# Redesigning a minibinder for a sensory transduction regulator

The target was a sensory transduction regulator from Betaproteobacteria, or possibly one domain of it.

Target sequence: MNDLSLIQAMSTARLQELLQDMGYRVTHSEQNGQAQLLSAAQGIGFSVRPGNQAPAVGEFVDYTFACVLRVQGELPDTLVGRWNGSKRFARLSTQGDFLVMEMDVVVAGGVSGNHVRAMIELWDRLLQEFVLFLRQVAMMQADAAKADSDPEAAIAATPAEAAAAGTAA

Starting minibinder, 77 residues: MEFVEEEEVEEEVIETPDVVVKFVRYSWENSDGNPFFRLIIEYYDKREGKYHKFTLTLVNGLSDEEVEELERAPELR

Predicted complex (target, then binder):
């Protein structure tokens, strides 16, 4: 099975090599005594932290990709709910003064190397979608306020109208 | 720690009869080559005369001191 072996656990060094092979710049970091990887996609930085430990020392059966953003000012109340209600794969939450986007990648039970690459590509796409989502939320604030006072308008207020207004520039 | 001199600023202003939105994206690298990222989003609802603003600043891998330094950086405009 060596030629067809699955990845059942992965060290941070192995994951770093995979990210670098895909073209990402990767820096190893330590925070609070815990190792993590730092990287960027779409000009947006993110971290990768090991999760549950595998039997082999230094190997883990899951990792969490995260983008952590400090919030200043007035974050829309509906932002987190809109993302989580409309997007799969990555969760959004507020944690104190921080807005946190996370995606877990699990290799427990065995996955191909191409699966891990596909998950990394998905994370890359989700970061891009997140920036577009933030732009669209700003455009939809007036429509959301109108929808709250008129249920018929709530059904009519679609992302297509907000997206068209957002792309007029 | 010195600021990286290379900065990318992307600004978009979208105006409709009802809304003005300003979206500003800042991207640069610190002296160690780690990316910095900030979004400034301003929204003015013309119908209600209400103004809203929020700023999101990447903090992955930054110390508290580094975050404070970035918060003191002048607005790029």
């Amino acid at each position: 099975m060596n030629d067809l072996s699955l990845i059942q656990a992965m060290s941070t060094a192995r994951l770093q090599e995979l990210l670098q092979d895909m073209g990402y710049r990767v820096t190893h970091s330590e925070q609070n005594g815990q190792a993590q990887l730092l990287s960027a996609a779409q000009g947006i930085g993110f971290s990768v932290r090991p999760g549950n430990q595998a039997p082999a020392v230094g190997e883990f059966v899951d990792y969490t990709f995260a983008c952590v953003l400090r919030v200043q000012g007035e974050l829309p109340d509906t932002l987190v709910g809109r993302w989580n209600g409309s997007k799969r794969f990555a969760r959004l939450s507020t944690q104190g003064d921080f807005l946190v986007m996370e995606m877990d990648v699990v290799v427990a039970g065995g996955v191909s190397g191409n699966h891990v690459r596909a998950m990394i590509e998905l994370w890359d796409r989700l970061l891009q979608e997140f920036v577009l989502f933030l732009r669209q939320v700003a455009m939809m604030q007036a429509d959301a306020a109108k929808a709250d006072s008129d249920p018929e308008a709530a059904i009519a207020a679609t992302p297509a109208e907000a997206a068209a207004a957002g792309t007029a520039a | 720690m010195e600021f990286v001199e290379e900065e990318e600023v992307e600004e978009e202003v979208i105006e409709t009869p009802d809304v003005v939105v300003k979206f500003v994206r800042y991207s640069w690298e610190n002296s160690d080559g780690n990316p910095f990222f900030r979004l400034i989003i301003e929204y003015y609802d013309k119908r209600e005369g209400k103004y809203h603003k929020f700023t999101l600043t990447l903090v992955n891998g930054l110390s508290d001191e580094e975050v404070e330094e970035l918060e003191r950086a002048p607005e790029l405009r």

The binder's fourth strand paired with the target's backbone from Val68 to Glu74. The face of its sheet covered a hydrophobic patch around the target's Ile44 and Leu69, along with a helix bearing Val131, Leu134 and Met139. All structures and outcomes described here were computed, not measured.

## Trial 1: Arg25 to Gly, Tyr43 to Phe, Leu58 to Tyr

The binder's Arg25 hydrogen-bonded to the target's Gln42 backbone, Tyr43 touched Ala138 and Gln141, and Leu58 touched Gly45 and Leu69. Per the model, these replacements probably lowered affinity sharply.

Phe43 kept its partners, and Tyr58 traded the target's Leu69 for Phe46. Gly25 lost the hydrogen bond and may have loosened its strand, but no single cause was isolated.

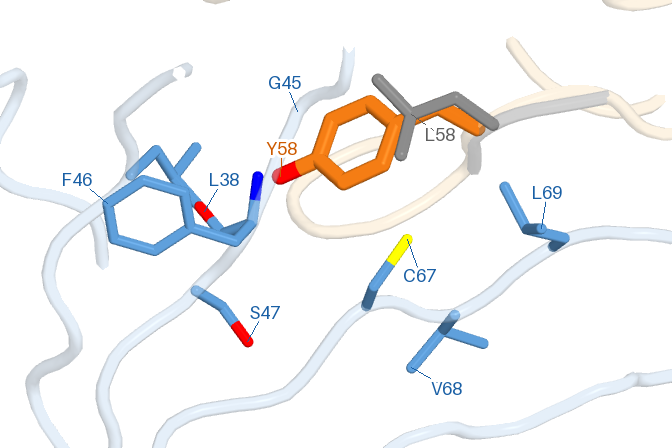
Leu58 to Tyr, old side chain gray and new orange, with target residues including Gly45, Phe46 and Leu69 in blue. Throughout, dashed lines are the polar contacts of just the one model drawn; only those that persist from model to model count as bonds in the text.

## Trial 2: Leu39 to Ile, Tyr43 to Leu, Thr55 to Gln

In the starting sheet, Leu39 grazed the target's Leu134, Tyr43 met Ala138 and Gln141, and Thr55 paired backbones with Gln72. In the prediction, the replacements made the binder about as sticky as before.

Ile39 reached the target's Val131 and Leu134, and Gln55 added a hydrogen bond to Gln72, while Leu43 lost Ala138. These effects may have cancelled out, and the starting design stayed.

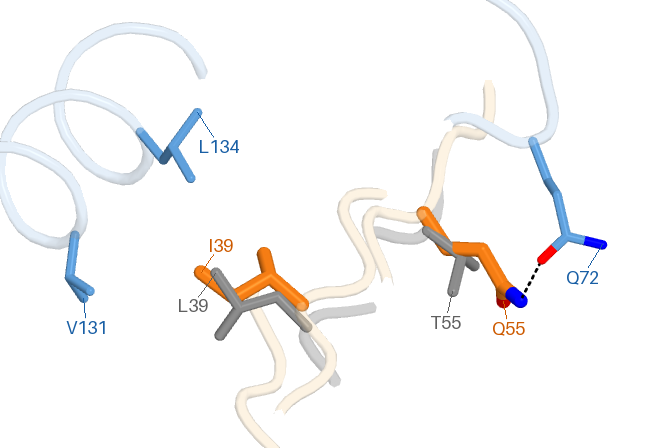
Thr55 to Gln and Leu39 to Ile, with the target's Gln72, Val131 and Leu134.

## Trial 3: Phe36 to Arg

Phe36, on the binder's third strand, only brushed the target's Gly43. According to the structural model, arginine increased binding, making this the best design so far.

Arg36 also merely brushed Gly43. Elsewhere, the binder's Val67 gained the target's Phe98, and Glu71 lost Gln72. The contacts did not clearly explain the improvement.

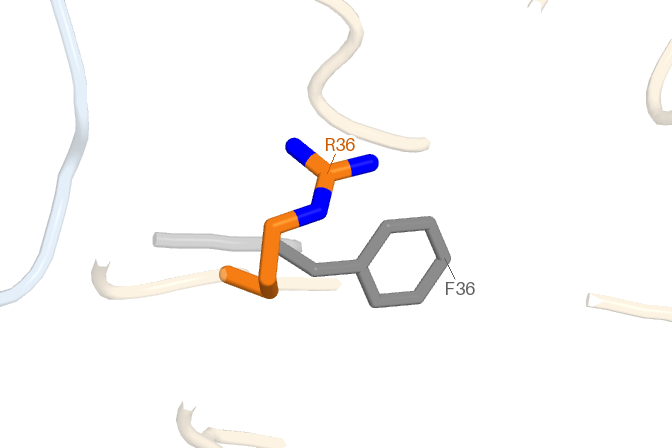
Phe36 to Arg, with no target residue close enough to draw.

## Trial 4: Thr57 to Val

Thr57, on the binder's fourth strand, shared a backbone hydrogen bond with the target's Arg70. The model indicated that valine probably lowered affinity.

The backbone bond survived. Since the two side chains are similar in shape, threonine's hydroxyl may have better suited the polar surroundings.

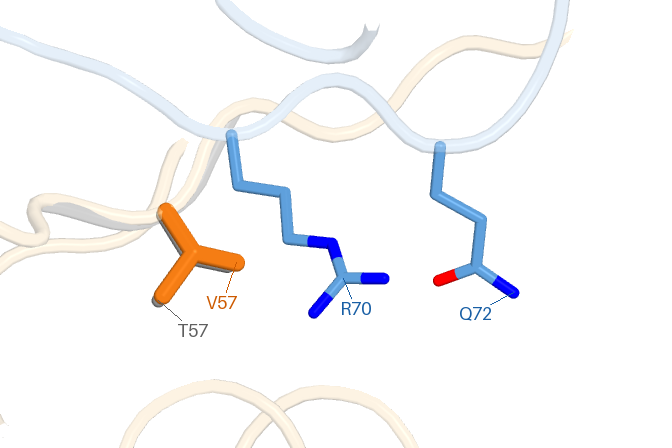
Thr57 to Val, with the target's Arg70 and Gln72.

## Trial 5: Glu71 to Phe

Glu71, in the binder's helix, lay against the target's Arg70. As modelled, phenylalanine rendered the binder far less sticky.

The ring moved to the target's Arg49 and Val68, the binder shifted, and its Asn60 lost hydrogen bonds to Ser47 and Ala66. A negative charge near Arg70 plausibly helped hold the helix in place.

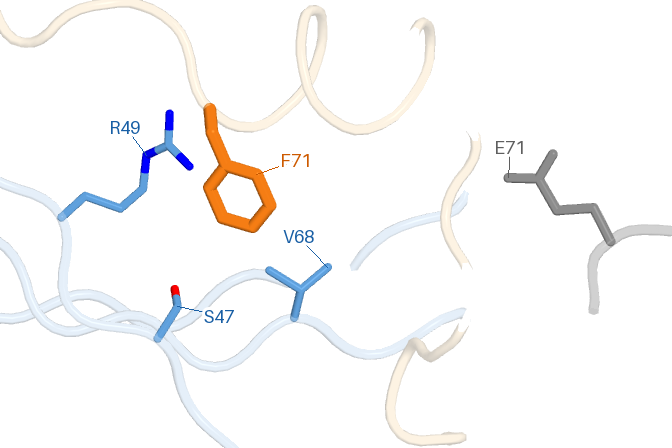
Glu71 to Phe, with the old binder overlaid on the new pose, near the target's Ser47, Arg49 and Val68.

## Trial 6: Pro17 to Leu

Pro17 sat in a binder loop without lasting target contact. According to the structural model, leucine decreased binding.

Leu17 found no steady partner either, so contacts offered no explanation. Proline's rigidity may have supported the turn.

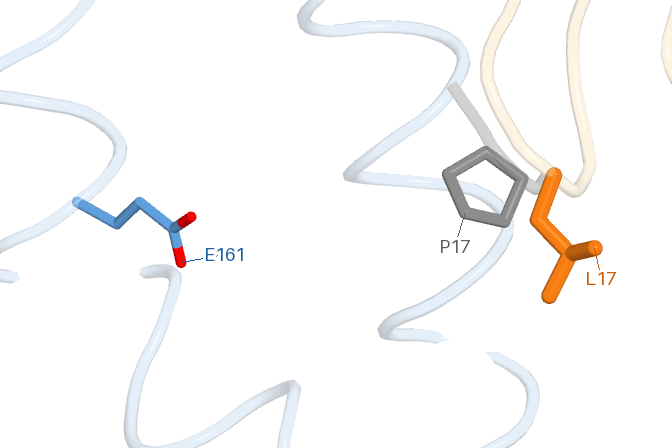
Pro17 to Leu, with the target's Glu161.

## Trial 7: Asp18 to Tyr

Asp18, in the same loop, grazed the target's Lys146. Per the model, tyrosine probably left affinity about the same, and it was not kept.

Tyr18 rested against Lys146, but the binder's Tyr43 lost the target's Ala142, perhaps an even trade.

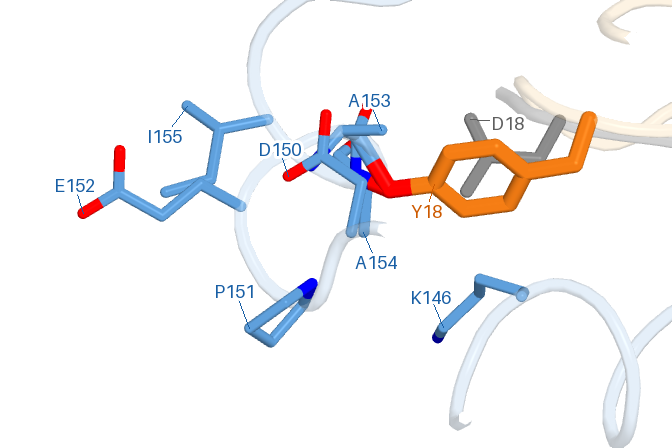
Asp18 to Tyr, with target residues including Lys146, Asp150 and Ala154.

## Trial 8: Ile14 to Glu, Arg47 to Tyr, Leu56 to Ile

The binder's first-strand Ile14 touched the target's Met139, and loop residue Arg47 hydrogen-bonded to Lys146 and Ser149. Fourth-strand Leu56 nestled among Leu69, Val71, Leu99 and Leu134. The replacements were predicted to make the binder far less sticky.

The binder could not be placed reliably, leaving its contacts unknown. Charge beside methionine and altered branching in a snug pocket were both possible causes.

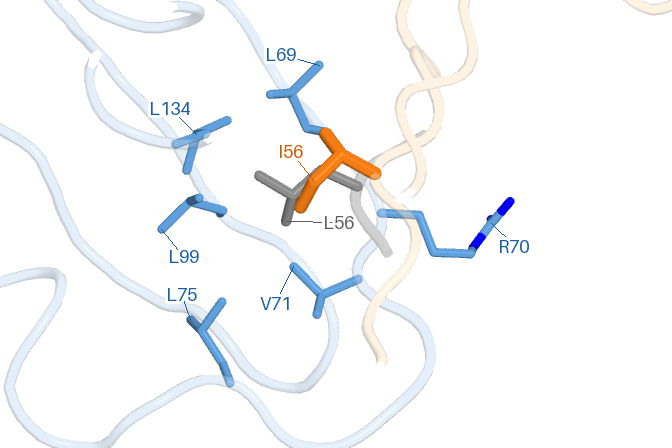
Leu56 to Ile, with target residues including Leu69, Val71, Leu99 and Leu134.

## Trial 9: Leu62 to Phe

Leu62, in the loop before the binder's helix, lightly touched the target's Gln31. In the structural model, phenylalanine decreased binding.

The larger ring made the same marginal contact, which left the loss unexplained.

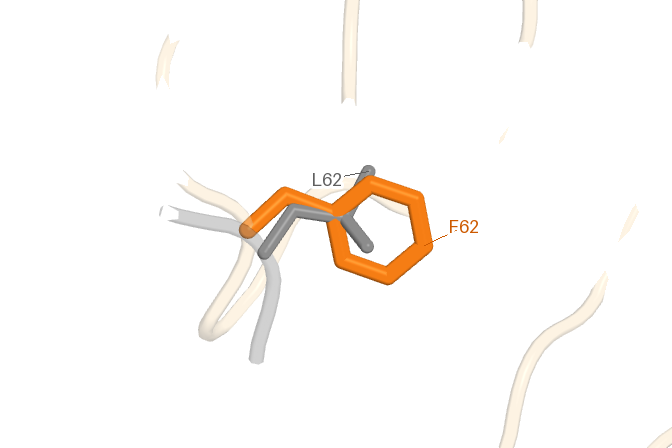
Leu62 to Phe, with no target residue near enough to show.

## Trial 10: Ser31 to Ala, Pro35 to Gly, Ala73 to Leu

The binder's third-strand Pro35 rested on the target's Ala40, while loop residues Ser31 and Ala73 had no steady partners. Per the model, the replacements probably lowered affinity.

Gly35 only skimmed the target, and Ala31 and Leu73 stayed unengaged. Losing proline's packing and stiffness was a plausible cause, though never tested alone.

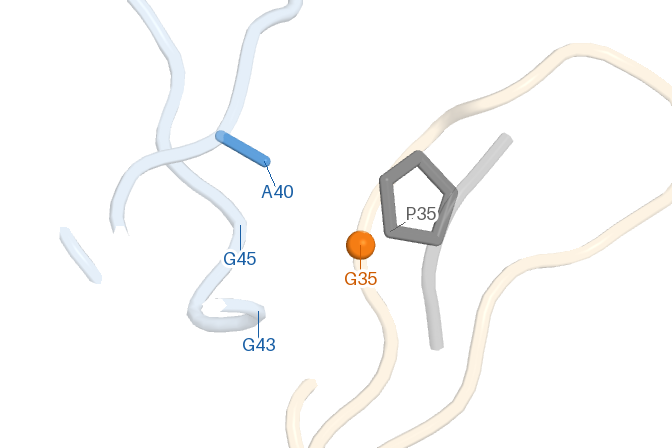
Pro35 to Gly, with the target's Ala40, Gly43 and Gly45.

## Trial 11: Phe37 to Glu

Phe37, on the binder's third strand, covered the target's Ile44 and Leu69. In the prediction, glutamate left the binder much less sticky.

Glu37 touched the target's Gly43 and Ile44 but no longer Leu69. Putting a water-loving carboxylate against this oily patch was likely costly.

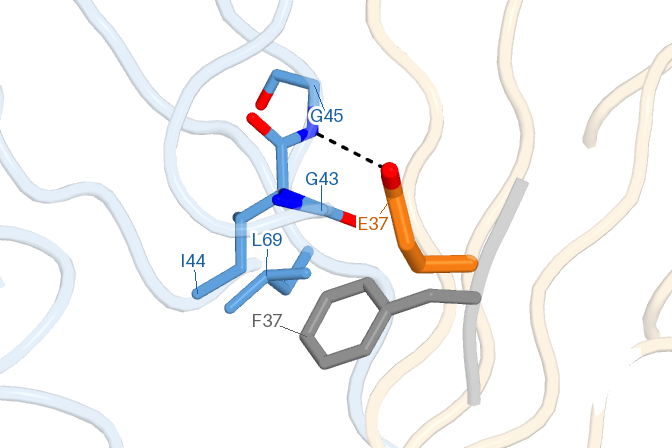
Phe37 to Glu, with the target's Gly43, Ile44, Gly45 and Leu69.

## Trial 12: Asp18 to Tyr, Ile41 to Val, Leu58 to Phe

The binder's Asp18 grazed the target's Lys146, third-strand Ile41 grazed Leu134 and Ala138, and Leu58 sat on Gly45 and Leu69. According to the structural model, the replacements increased binding, and all three joined Arg36 in the best design so far.

Phe58 kept leucine's partners and added the target's Phe46 and Cys67, while Tyr18 and Val41 made only glancing contacts. The binder shifted, bringing its Ser27 to Gly43 and its Asn34 to Leu38. Fuller packing by the ring was a likely contributor, but was not isolated.

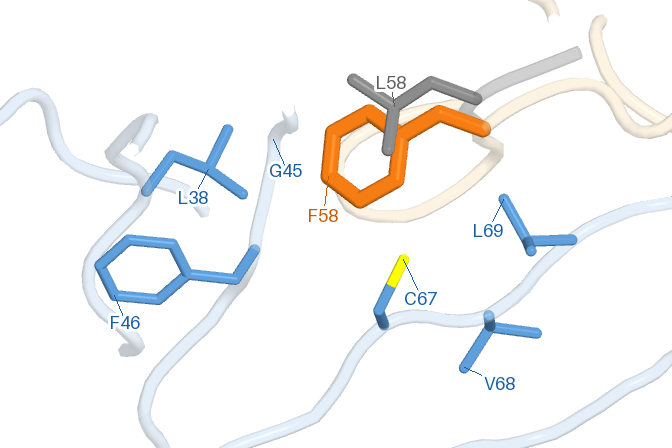
Leu58 to Phe, with target residues including Gly45, Phe46, Cys67 and Leu69.

## Trial 13: Arg25 to Gln, Thr55 to Ile, Glu75 to Arg

The binder's Arg25 now lay across the target's Gly43 and Ile44, Thr55 paired with Gln72, and loop residue Glu75 had no steady partner. By the model's estimate, the replacements probably lowered affinity greatly.

Gln25 only brushed the target's Val131, Ile55 kept the backbone bond, and Arg75 stayed free. The binder's Phe37 and Phe54 also lost contacts. As in trial 1, removing the long Arg25 side chain may have contributed.

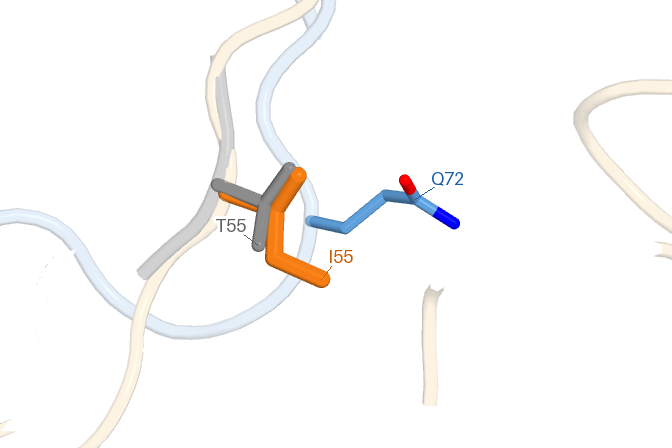
Thr55 to Ile, with the target's Gln72.

## Trial 14: Glu10 to Met, Trp28 to Phe, Glu71 to Phe

In the binder's sheet, Glu10 and Trp28 lacked lasting target contacts. Its Glu71 touched the target's Arg70, close to the similarly charged Asp97. As computed, the replacements made the binder far less sticky.

Met10 and Phe28 remained unengaged, while Phe71 met the target's Arg49, Ala66 and Val68 in a shifted pose. Any relief of charge repulsion was apparently outweighed.

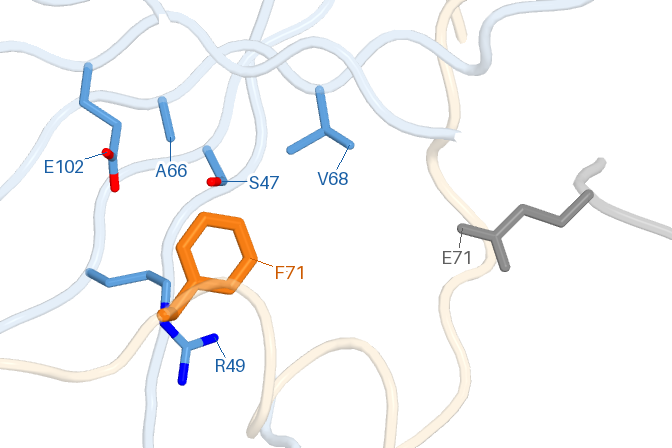
Glu71 to Phe, with the old binder overlaid on the new pose, near target residues including Arg49, Ala66 and Val68.

## Trial 15: Glu71 to Phe

The binder's Glu71, beside the target's Arg70 and Asp97, was next replaced alone. According to the structural model, this decreased binding sharply.

Phe71 again met the target's Arg49, and the shifted binder lost contacts with Thr27, Ile44 and Met139. This replacement alone could therefore have accounted for trial 14.

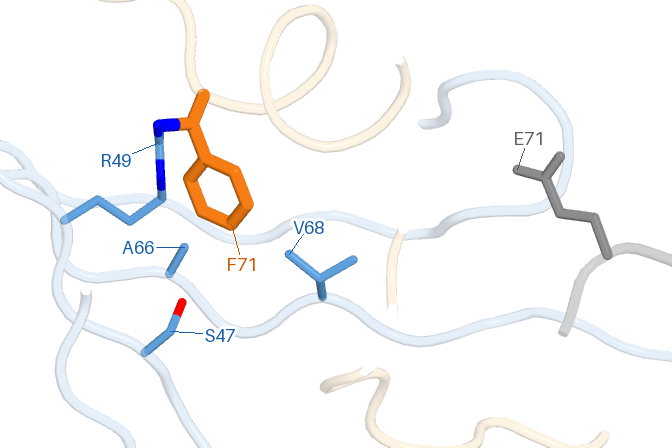
Glu71 to Phe, with the old binder overlaid on the new pose, beside the target's Ser47, Arg49, Ala66 and Val68.

## Trial 16: Ile14 to Lys, Thr57 to Val, Glu71 to Phe

The binder's Ile14 touched the target's Arg135 and Met139, while Thr57 and Glu71 both engaged Arg70. Per the model, the replacements probably cut affinity steeply.

Lys14 kept only Met139, Val57 held its backbone bond, and Phe71 moved toward the target's Arg49 as the pose shifted. Val57 and Phe71 had each fared poorly alone, so lysine's effect was unclear.

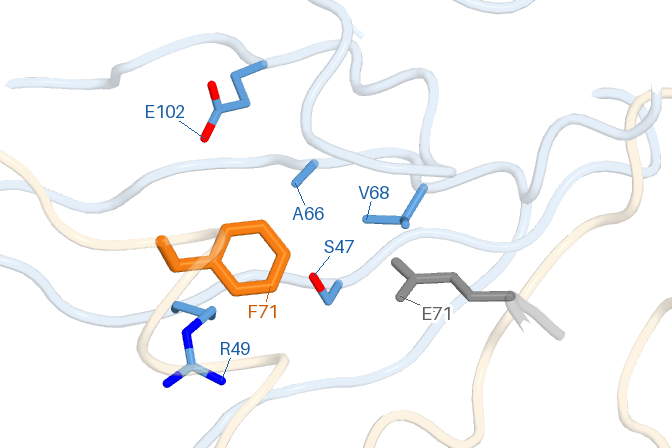
Glu71 to Phe, with the old binder overlaid on the new pose, among target residues including Arg49, Val68 and Glu102.

## Trial 17: Phe37 to Glu

The binder's Phe37 by now spanned the target's Ile44, Gly45, Cys67 and Leu69. In the prediction, glutamate rendered the binder far less sticky.

Glu37 scarcely reached the target's Gly43 and Ile44. Even with Phe58 nearby, the patch seemed to need this hydrophobic cover.

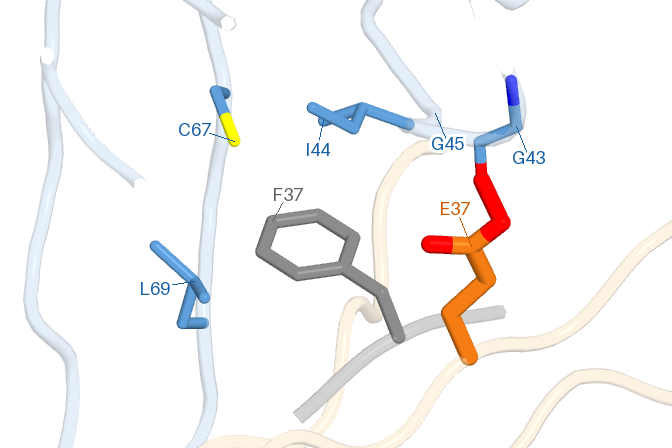
Phe37 to Glu, with target residues including Ile44, Cys67 and Leu69.

## Trial 18: Phe54 to Tyr, Thr57 to Val, Glu71 to Phe

The binder's fourth-strand Phe54 touched the target's Glu74, Leu75, Pro76 and Leu134, while Thr57 and Glu71 met Arg70. According to the structural model, the replacements greatly decreased binding.

Tyr54 gained the target's Gly73 but lost Glu74 and Leu134. Val57 kept its backbone bond, and Phe71 again met Arg49 in a shifted pose. Those two replacements could have explained the loss, leaving tyrosine's role open.

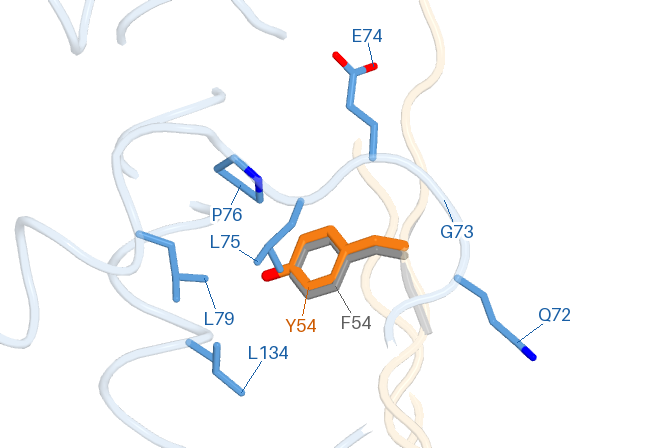
Phe54 to Tyr, with target residues including Gly73, Leu75, Pro76 and Leu134.

## The final design

The overall best came from trial 12 and carried Asp18 to Tyr, Phe36 to Arg, Ile41 to Val and Leu58 to Phe. It was predicted to bind far better than the start, with a confidently modelled interface.

Final sequence: MEFVEEEEVEEEVIETPYVVVKFVRYSWENSDGNPRFRLIVEYYDKREGKYHKFTLTFVNGLSDEEVEELERAPELR

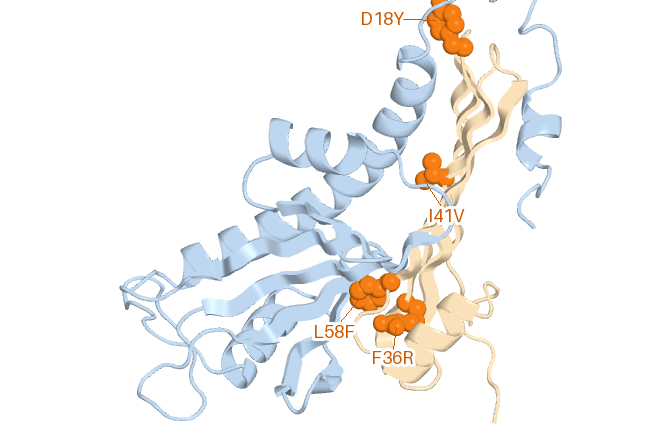
The final complex, target pale blue and binder pale orange, with side chains that differ from the start as orange spheres.

## What this target wants from a binder

The predictions favored a strand paired with the target's edge through the backbones of binder residues 53, 55, 57 and 59. Between them, hydrophobic Phe54, Leu56 and Phe58 joined Phe37 to cover the surface around the target's Leu69 and Leu134. The binder's nonpolar Ile14, Val21 and Phe23 lined the target's helix, where Glu12 formed a salt bridge with Arg135.

Single replacements favored glutamate at binder position 71 and threonine at 57, both beside the target's Arg70. They also favored Arg36, Pro17 and Leu62 despite little direct contact. Support for the binder's Arg25, Pro35 and Phe58 came only from combined replacements.

Above all, the predictions argued against glutamate at position 37, which stripped away hydrophobic packing, and phenylalanine at 71, which came with a shifted pose every time.